Scientist: Which surface of the target, a plasmid stabilization protein from an unclassified Planctomycetota bacterium, does this minibinder cover?

The target sequence is MTFYKIVIKPGAERDLKGIDMAVLPRIAGAIDGLASNPRSTNTQKIKGSAEDYRLRVGSYRILYKIYEKEKVVDVFAIKHRREAYR

The starting binder is SAIMIFVELHKFFLEKVKGKSAEEIRKEFLEWLEEVLRNPELEGSPEADFARYLLEFGNIRVRLDENGDVILGLEAEGKPPIELHFNPEEQ

A model of the two together, with the target as the first chain:
């Protein structure tokens, strides 16, 4: 059984500080799940990007890249849906 | 909550890591985790829960990358490896 390595970049680390405390355990659990299944049913590949993915967790989105050769999931942002670019 | 733990980790790194080697940072981080777990005022708190989670990993490593970011690596048998990146840069 092989896990992807989870990398939390500084941008995502900063984003976590602004997250509603009631939601935070659920976001942490969702990130953990990416290690075994980075392409789950709640995951959506972002159009126009080769490696960018979005995982929906309630009103929040976890933005990450999958580096398949390196077996890395690189979490680079965690945004509320209202902060998403229009 | 996990967000409070990330705030404390960031604050820990800003206050504790300046001018120190990766080995010194690792030692102080481990001591901080144990202090959190021993503090009766923090019993049952998100900080204590997260400190226990981090200590479950079995291997906690600290390194500095070429950009000066502090990289905390967490590895344990049967668990996914995790790296947490912090930018200690003063802004």
């Amino acid at each position: 059984m092989t896990f992807y390595k989870i990398v939390i970049k500084p941008g995502a680390e900063r984003d976590l500080k602004g997250i509603d405390m009631a939601v935070l355990p659920r976001i942490a659990g969702a990130i953990d799940g990416l290690a075994s299944n980075p392409r789950s049913t709640n995951t959506q590949k972002i159009k126009g990007s080769a490696e960018d993915y979005r995982l929906r967790v309630g009103s929040y989105r976890i933005l990450y890249k999958i580096y398949e050769k390196e077996k890395v999931v690189d979490v680079f942002a965690i945004k509320h849906r209202r902060e998403a670019y229009r | 909550s996990a967000i409070m733990i990330f705030v404390e980790l960031h604050k820990f790194f800003l206050e504790k890591v300046k001018g120190k080697s990766a080995e010194e940072i690792r030692k102080e981080f481990l001591e901080w985790l144990e202090e959190v777990l021993r503090n009766p005022e923090l019993e049952g708190s998100p900080e204590a829960d997260f400190a226990r989670y981090l200590l479950e990993f079995g291997n906690i490593r600290v390194r500095l990358d070429e950009n000066g970011d502090v990289i905390l690596g967490l590895e344990a048998e049967g668990k996914p490896p995790i790296e947490l990146h912090f930018n200690p840069e003063e802004q």

Colleague: An exposed strand and the neighboring helices. The binder's third strand and the proline before it hydrogen-bond to the backbone of target Ile6 and Ile8, while its first helix rests on target Glu13, Leu16 and Lys17. All structures and binding effects here are computed, with none tested experimentally.

Scientist: Take each variant against the parent sequence, the best binder so far. Does changing phenylalanine 6 to leucine, proline 81 to isoleucine and leucine 84 to methionine reduce the binder's hold?

Colleague: Yes, the predicted hold is greatly reduced, and no reliable complex emerges. In the parent, these residues touch target Glu13, Lys5 and Ile8 respectively. Pro81's ring may preorganize the entry to the strand, but three simultaneous substitutions obscure the cause.

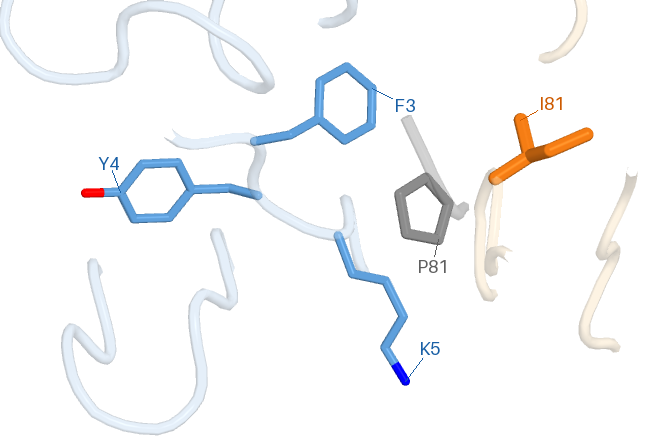
Proline 81 to isoleucine near target Phe3, Tyr4 and Lys5, with the old side chain gray, the new orange and the target blue. Only one of the repeated predictions is pictured each time, with dashes for its possible hydrogen bonds; the text goes by what most predictions agree on, which may be fewer bonds.

Scientist: What happens with aspartate 69 to proline, histidine 85 to tyrosine and phenylalanine 86 to glycine?

Colleague: Predicted binding gets much weaker, leaving the placement uncertain. His85 normally lies against target Val7, Lys9 and Pro10, and Phe86 against Glu13. Proline and glycine both tend to destabilize strands, so the binder's sheet may suffer.

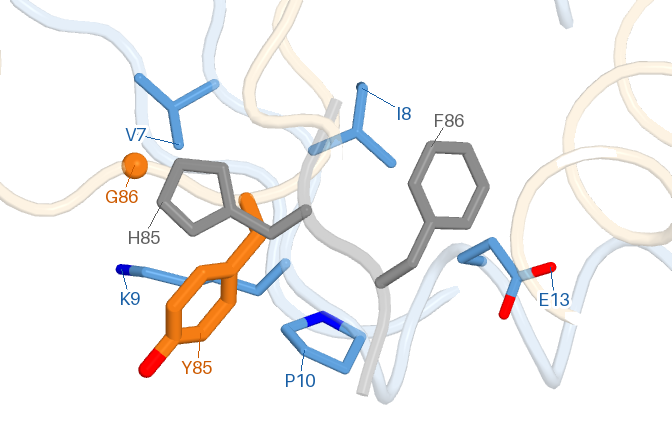
Histidine 85 to tyrosine and phenylalanine 86 to glycine, overlaid on the parent pose, near target Val7 to Pro10 and Glu13.

Scientist: Will alanine 2 to valine, valine 7 to tyrosine and glutamate 83 to glutamine bind worse?

Colleague: Yes, far worse in the prediction, without a dependable docking. Glutamine lacks the charge for Glu83's salt bridge to target Lys5, and tyrosine might crowd the spot where binder Val7 meets target Lys17.

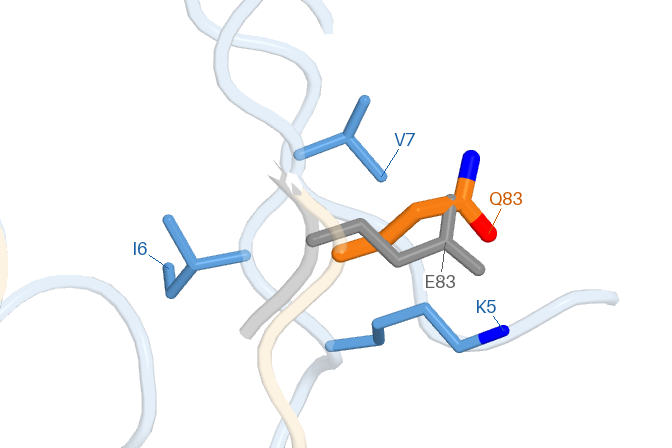
Glutamate 83 to glutamine beside target Lys5, Ile6 and Val7.

Scientist: Are serine 21 to aspartate, isoleucine 25 to valine and histidine 85 to arginine an improvement?

Colleague: No, a large predicted regression, with no settled arrangement. Only His85 contacts the target consistently, but the other two could affect the binder's own fold.

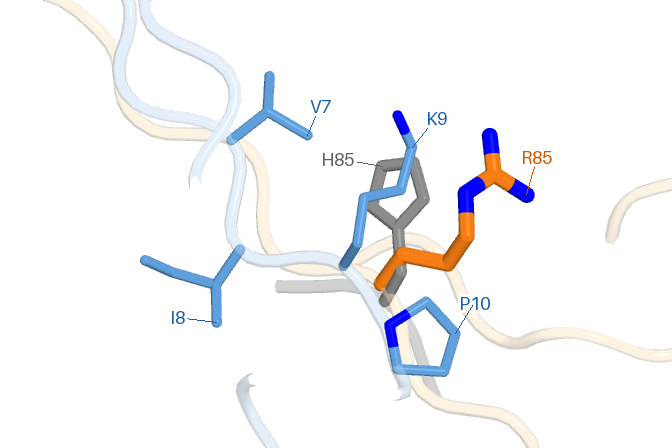
Histidine 85 to arginine, overlaid on the parent pose, beside target Val7 to Pro10.

Scientist: Give a verdict on alanine 2 to valine, leucine 84 to lysine and phenylalanine 86 to leucine: tighter, looser or the same?

Colleague: Looser, as modeled. Lys84 gains a salt bridge to target Glu13 but gives up leucine's packing against Ile8. Leu86 still reaches Glu13, and binder Asn87 now meets target Pro10. I infer that the ion pair may not repay the lost hydrophobic contact.

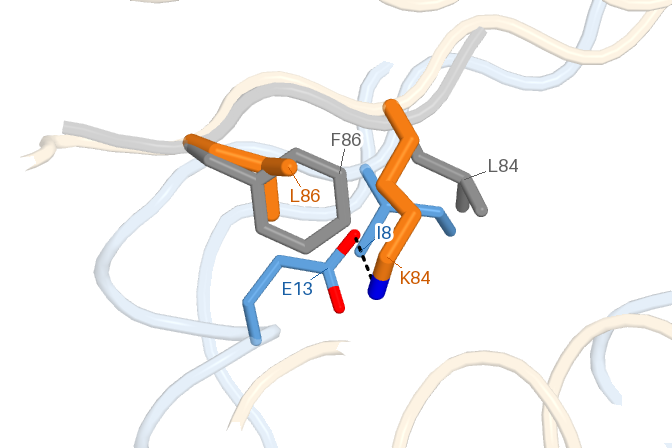
Leucine 84 to lysine and phenylalanine 86 to leucine near target Ile8 and Glu13.

Scientist: How would you describe the impact of isoleucine 3 to glutamine, proline 81 to tyrosine and isoleucine 82 to proline?

Colleague: Strongly negative, most likely; no credible complex is predicted. Glutamine puts a polar group where Ile3 meets target Leu16, and proline at 82 removes a backbone hydrogen-bond donor from the pairing strand. Either could hurt.

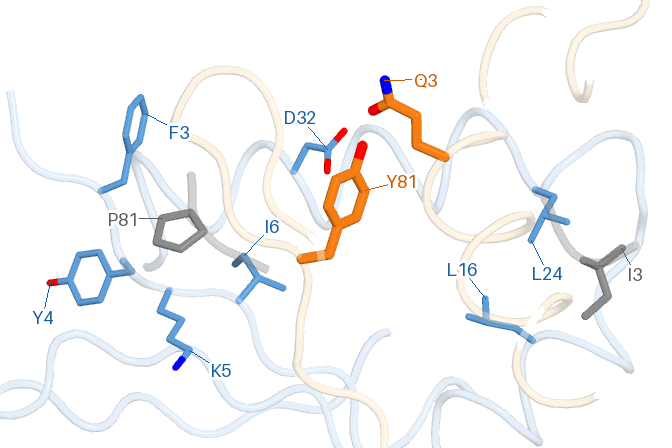
Isoleucine 3 to glutamine and proline 81 to tyrosine, overlaid on the parent pose, near target Phe3 to Ile6, Leu16, Leu24 and Asp32.

Scientist: Do phenylalanine 6 to methionine and proline 81 to tyrosine loosen the grip?

Colleague: Yes, the modeled grip is reduced. Tyr81 keeps proline's contacts with target Lys5 and Ile6, and Met6 reaches Ile8 as well as Glu13, though binder Val7 leaves target Lys17. Contacts alone explain little; losing proline's rigidity might matter.

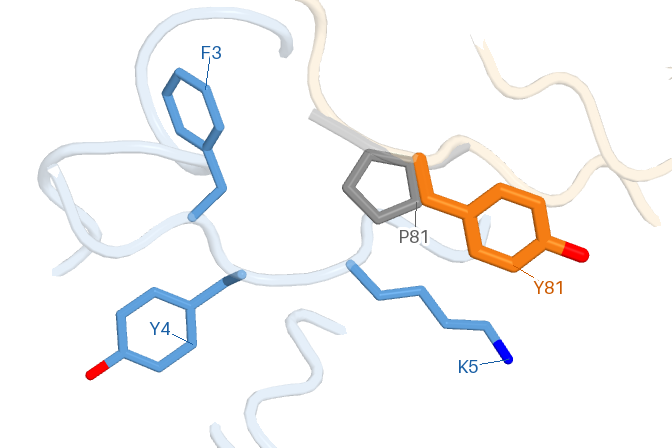
Proline 81 to tyrosine near target Phe3, Tyr4 and Lys5.

Scientist: What happens if we go with glutamate 83 to leucine and phenylalanine 86 to histidine?

Colleague: Computed binding falls sharply, and the docking becomes unreliable. Leucine cannot pair with target Lys5's charge, while histidine offers Glu13 a smaller, more polar ring.

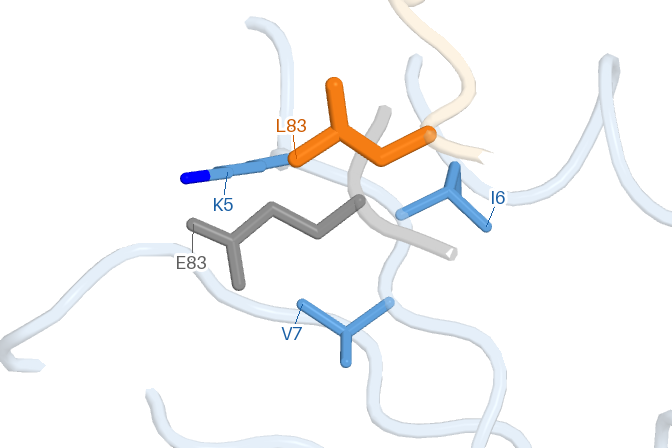
Glutamate 83 to leucine beside target Lys5, Ile6 and Val7.

Scientist: Is a variant with alanine 2 to glycine and asparagine 87 to isoleucine going to bind worse?

Colleague: Yes, it is expected to be much worse, with no clear bound position. Neither original residue consistently touches the target, so contacts don't explain this. Glycine may fray the first helix.

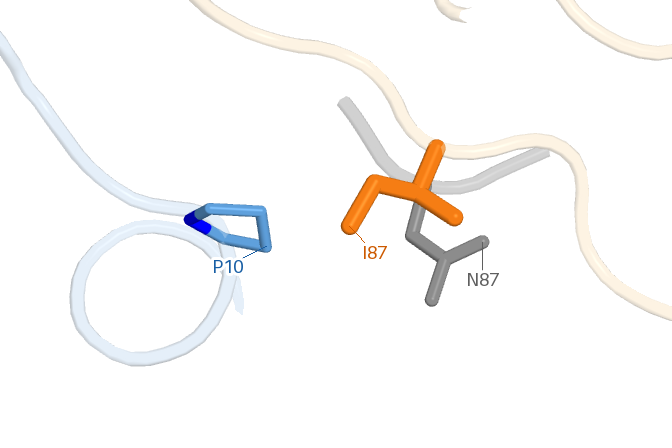
Asparagine 87 to isoleucine near target Pro10.

Scientist: Do proline 80 to glycine and asparagine 87 to aspartate represent an improvement?

Colleague: No, a predicted regression. Pro80, in the loop before the pairing strand, nestles against target Phe3 and Ala35. Glycine only grazes Phe3, and Asp87 only brushes target Pro10. A small hydrophobic anchor seems to be lost.

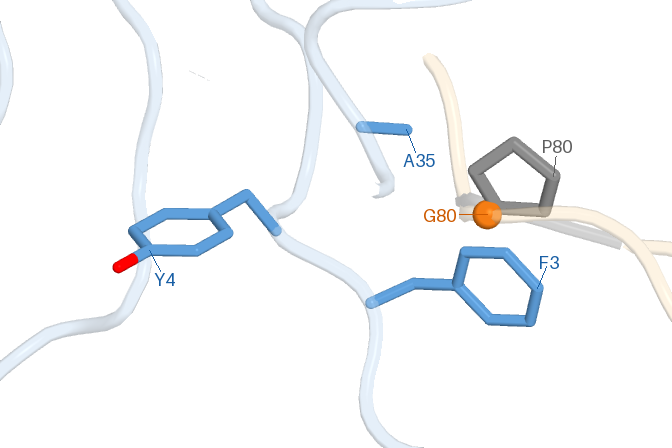
Proline 80 to glycine near target Phe3, Tyr4 and Ala35.

Scientist: Tighter, looser or the same with isoleucine 3 to leucine, aspartate 69 to tyrosine and glutamate 83 to arginine?

Colleague: Much looser by prediction, with no trustworthy complex. Arg83 would face target Lys5 with a like charge, a plausible cause, although the residues that touched target Leu16 and skimmed Pro10 change too.

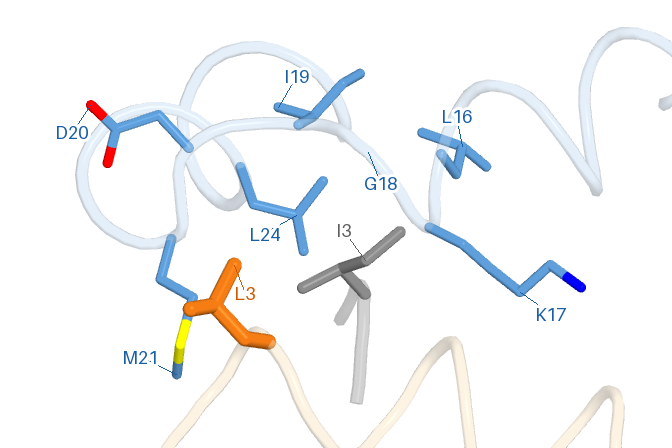
Isoleucine 3 to leucine, overlaid on the parent pose, near target Leu16 to Met21 and Leu24.

Scientist: What is the impact of leucine 84 to arginine and histidine 85 to leucine?

Colleague: Very negative, most likely, since the model finds no convincing fit. A charge replaces the hydrophobic partner of target Ile8, and the ring lying against target Val7, Lys9 and Pro10 disappears.

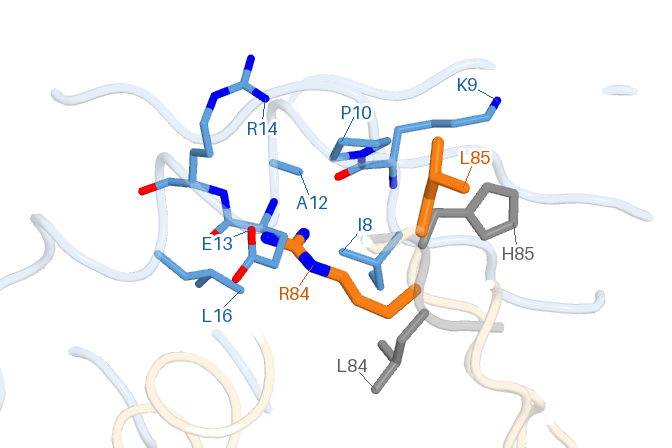
Leucine 84 to arginine and histidine 85 to leucine, overlaid on the parent pose, near target Ile8 to Pro10, Ala12 to Arg14 and Leu16.

Scientist: Do alanine 2 to arginine and glutamate 83 to glutamine reduce the hold?

Colleague: Yes, the computed hold drops steeply, and the placement is again doubtful. Ala2 has no lasting target contact, so I suspect the loss of Glu83's charge opposite target Lys5.

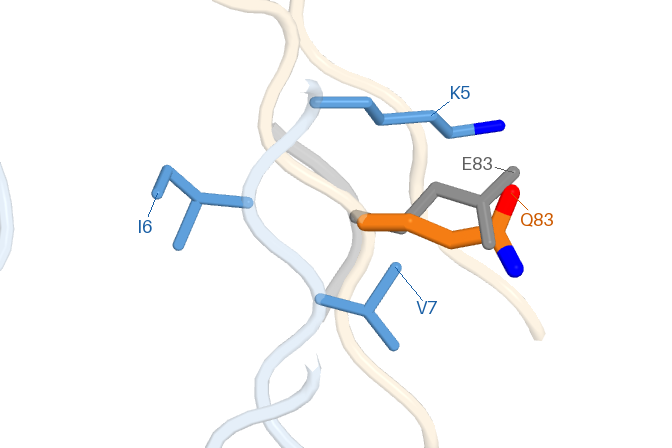
Glutamate 83 to glutamine, overlaid on the parent pose, beside target Lys5, Ile6 and Val7.

Scientist: What happens with alanine 2 to isoleucine and histidine 10 to arginine?

Colleague: Predicted binding improves, and this becomes the parent sequence. His10, on the first helix, hardly reaches target Glu13 and Lys17. The longer arginine lies against both and forms a salt bridge with Glu13, apparently outweighing repulsion from Lys17. Binder Gln91 gains a backbone hydrogen bond to Lys17, while binder Val7 loses contact with it. Ile2 stays off the interface, making arginine the likelier contributor.

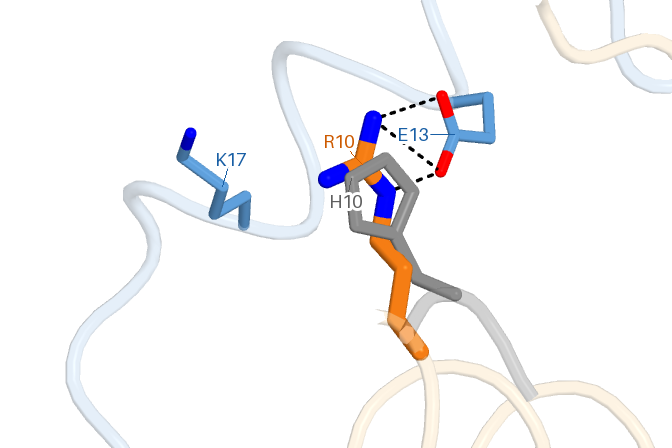
Histidine 10 to arginine beside target Glu13 and Lys17, with the old binder overlaid on the new pose.

Scientist: Will glutamate 8 to glutamine and leucine 84 to phenylalanine bind worse?

Colleague: No, about equally in the prediction, so the parent stays. Phe84 covers target Ile8 as leucine does. Gln8 picks up target Met21, while binder Phe6 loses target Glu13, perhaps an even trade.

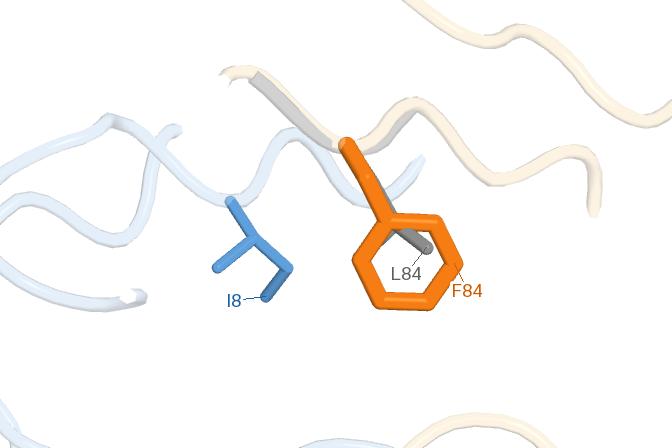
Leucine 84 to phenylalanine beside target Ile8.

Scientist: Are isoleucine 82 to valine and glutamate 83 to glutamine an improvement?

Colleague: No, a major computed regression. Val82 skims target Ile6 as before. Gln83 keeps the backbone pairing, but an ordinary hydrogen bond replaces the salt bridge to target Lys5. Binder His85 also loses target Val7, though Ile3 gains target Ile8. Every variant replacing Glu83 fares badly, suggesting its charge matters, although it never changes alone.

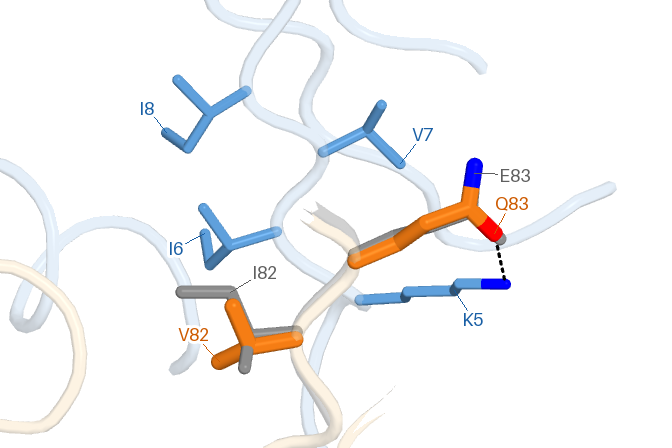
Isoleucine 82 to valine and glutamate 83 to glutamine beside target Lys5 to Ile8.

Scientist: Your verdict on leucine 9 to histidine and leucine 84 to phenylalanine?

Colleague: Tighter, as predicted, and both carry forward. Phe84 again takes over the contact with target Ile8, while position 9 stays off the target. Phenylalanine brought no net gain alongside Gln8, so His9 may help indirectly; the contacts don't settle it.

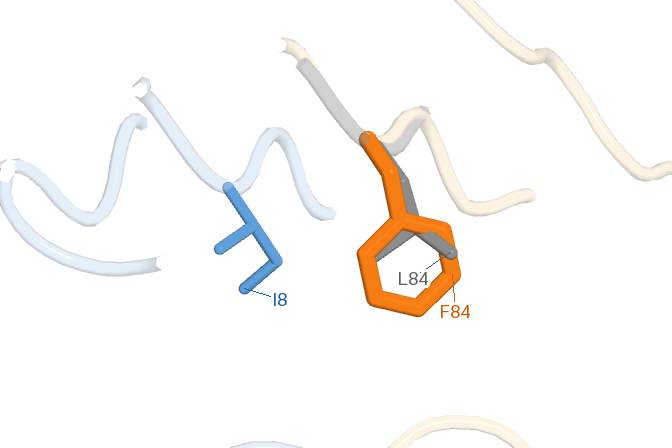
Leucine 84 to phenylalanine next to target Ile8.

Scientist: How would you describe isoleucine 2 to alanine, glutamate 28 to valine and glutamate 90 to leucine?

Colleague: Positive, most likely, and all three enter the parent sequence. Positions 2 and 28 have no persistent target contact, and Leu90 merely grazes target Arg14, where glutamate made a salt bridge. That bridge seems dispensable, but the contacts leave the predicted gain unexplained.

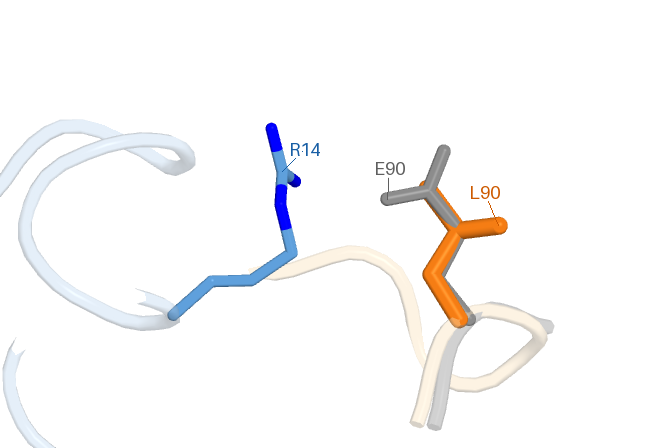
Glutamate 90 to leucine near target Arg14.

Scientist: Do glutamate 8 to methionine, tryptophan 32 to phenylalanine and histidine 85 to arginine weaken the hold?

Colleague: Yes, the predicted hold is reduced. Arg85 keeps histidine's contacts, and position 8 loses only a faint touch on target Met21. Arginine's charge near target Lys9, or a smaller ring in the binder's second helix, could be responsible.

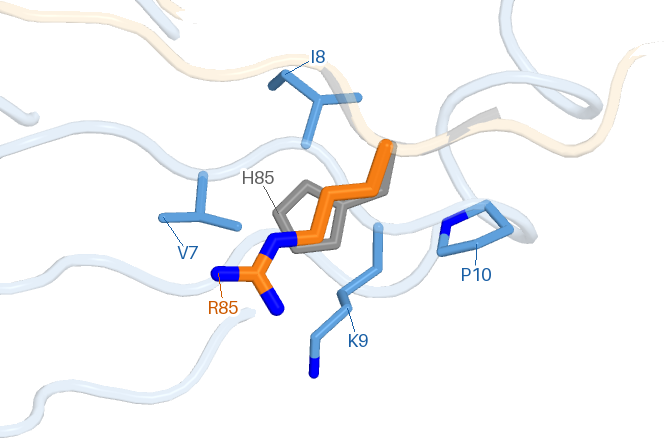
Histidine 85 to arginine beside target Val7 to Pro10.

Scientist: Which design comes out best overall?

Colleague: The one with His9, Arg10, Val28, Phe84 and Leu90, and its original Ala2 restored. It is predicted to bind far better than the start, with a confidently modeled interface.

Its sequence is SAIMIFVEHRKFFLEKVKGKSAEEIRKVFLEWLEEVLRNPELEGSPEADFARYLLEFGNIRVRLDENGDVILGLEAEGKPPIEFHFNPELQ

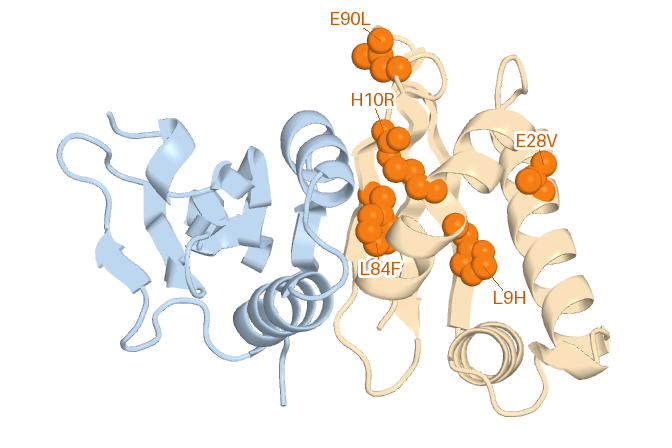
The final complex, with the target pale blue, the binder pale orange and side chains differing from the start as orange spheres.

Scientist: So what does this target want from a binder?

Colleague: The predictions favor backbone pairing from binder positions 81, 83 and 85 to target Ile6 and Ile8. Around that, they favor prolines at 80 and 81, glutamate at 83 facing target Lys5, leucine or phenylalanine at 84 over Ile8, histidine at 85 by Pro10, and phenylalanine at 86 against Glu13.

On the binder's first helix, hydrophobic Ile3, Met4 and Val7 cover the target patch around Leu16, Leu24 and Ala28 in the final model, while Phe6 and a long, positive Arg10 engage target Glu13.

Substitutions came in groups, so these preferences are inferences. The predictions argue against removing the negative charge at 83, putting a positive charge at 84 or 85, replacing those two prolines, or introducing glycine or proline into the pairing strand.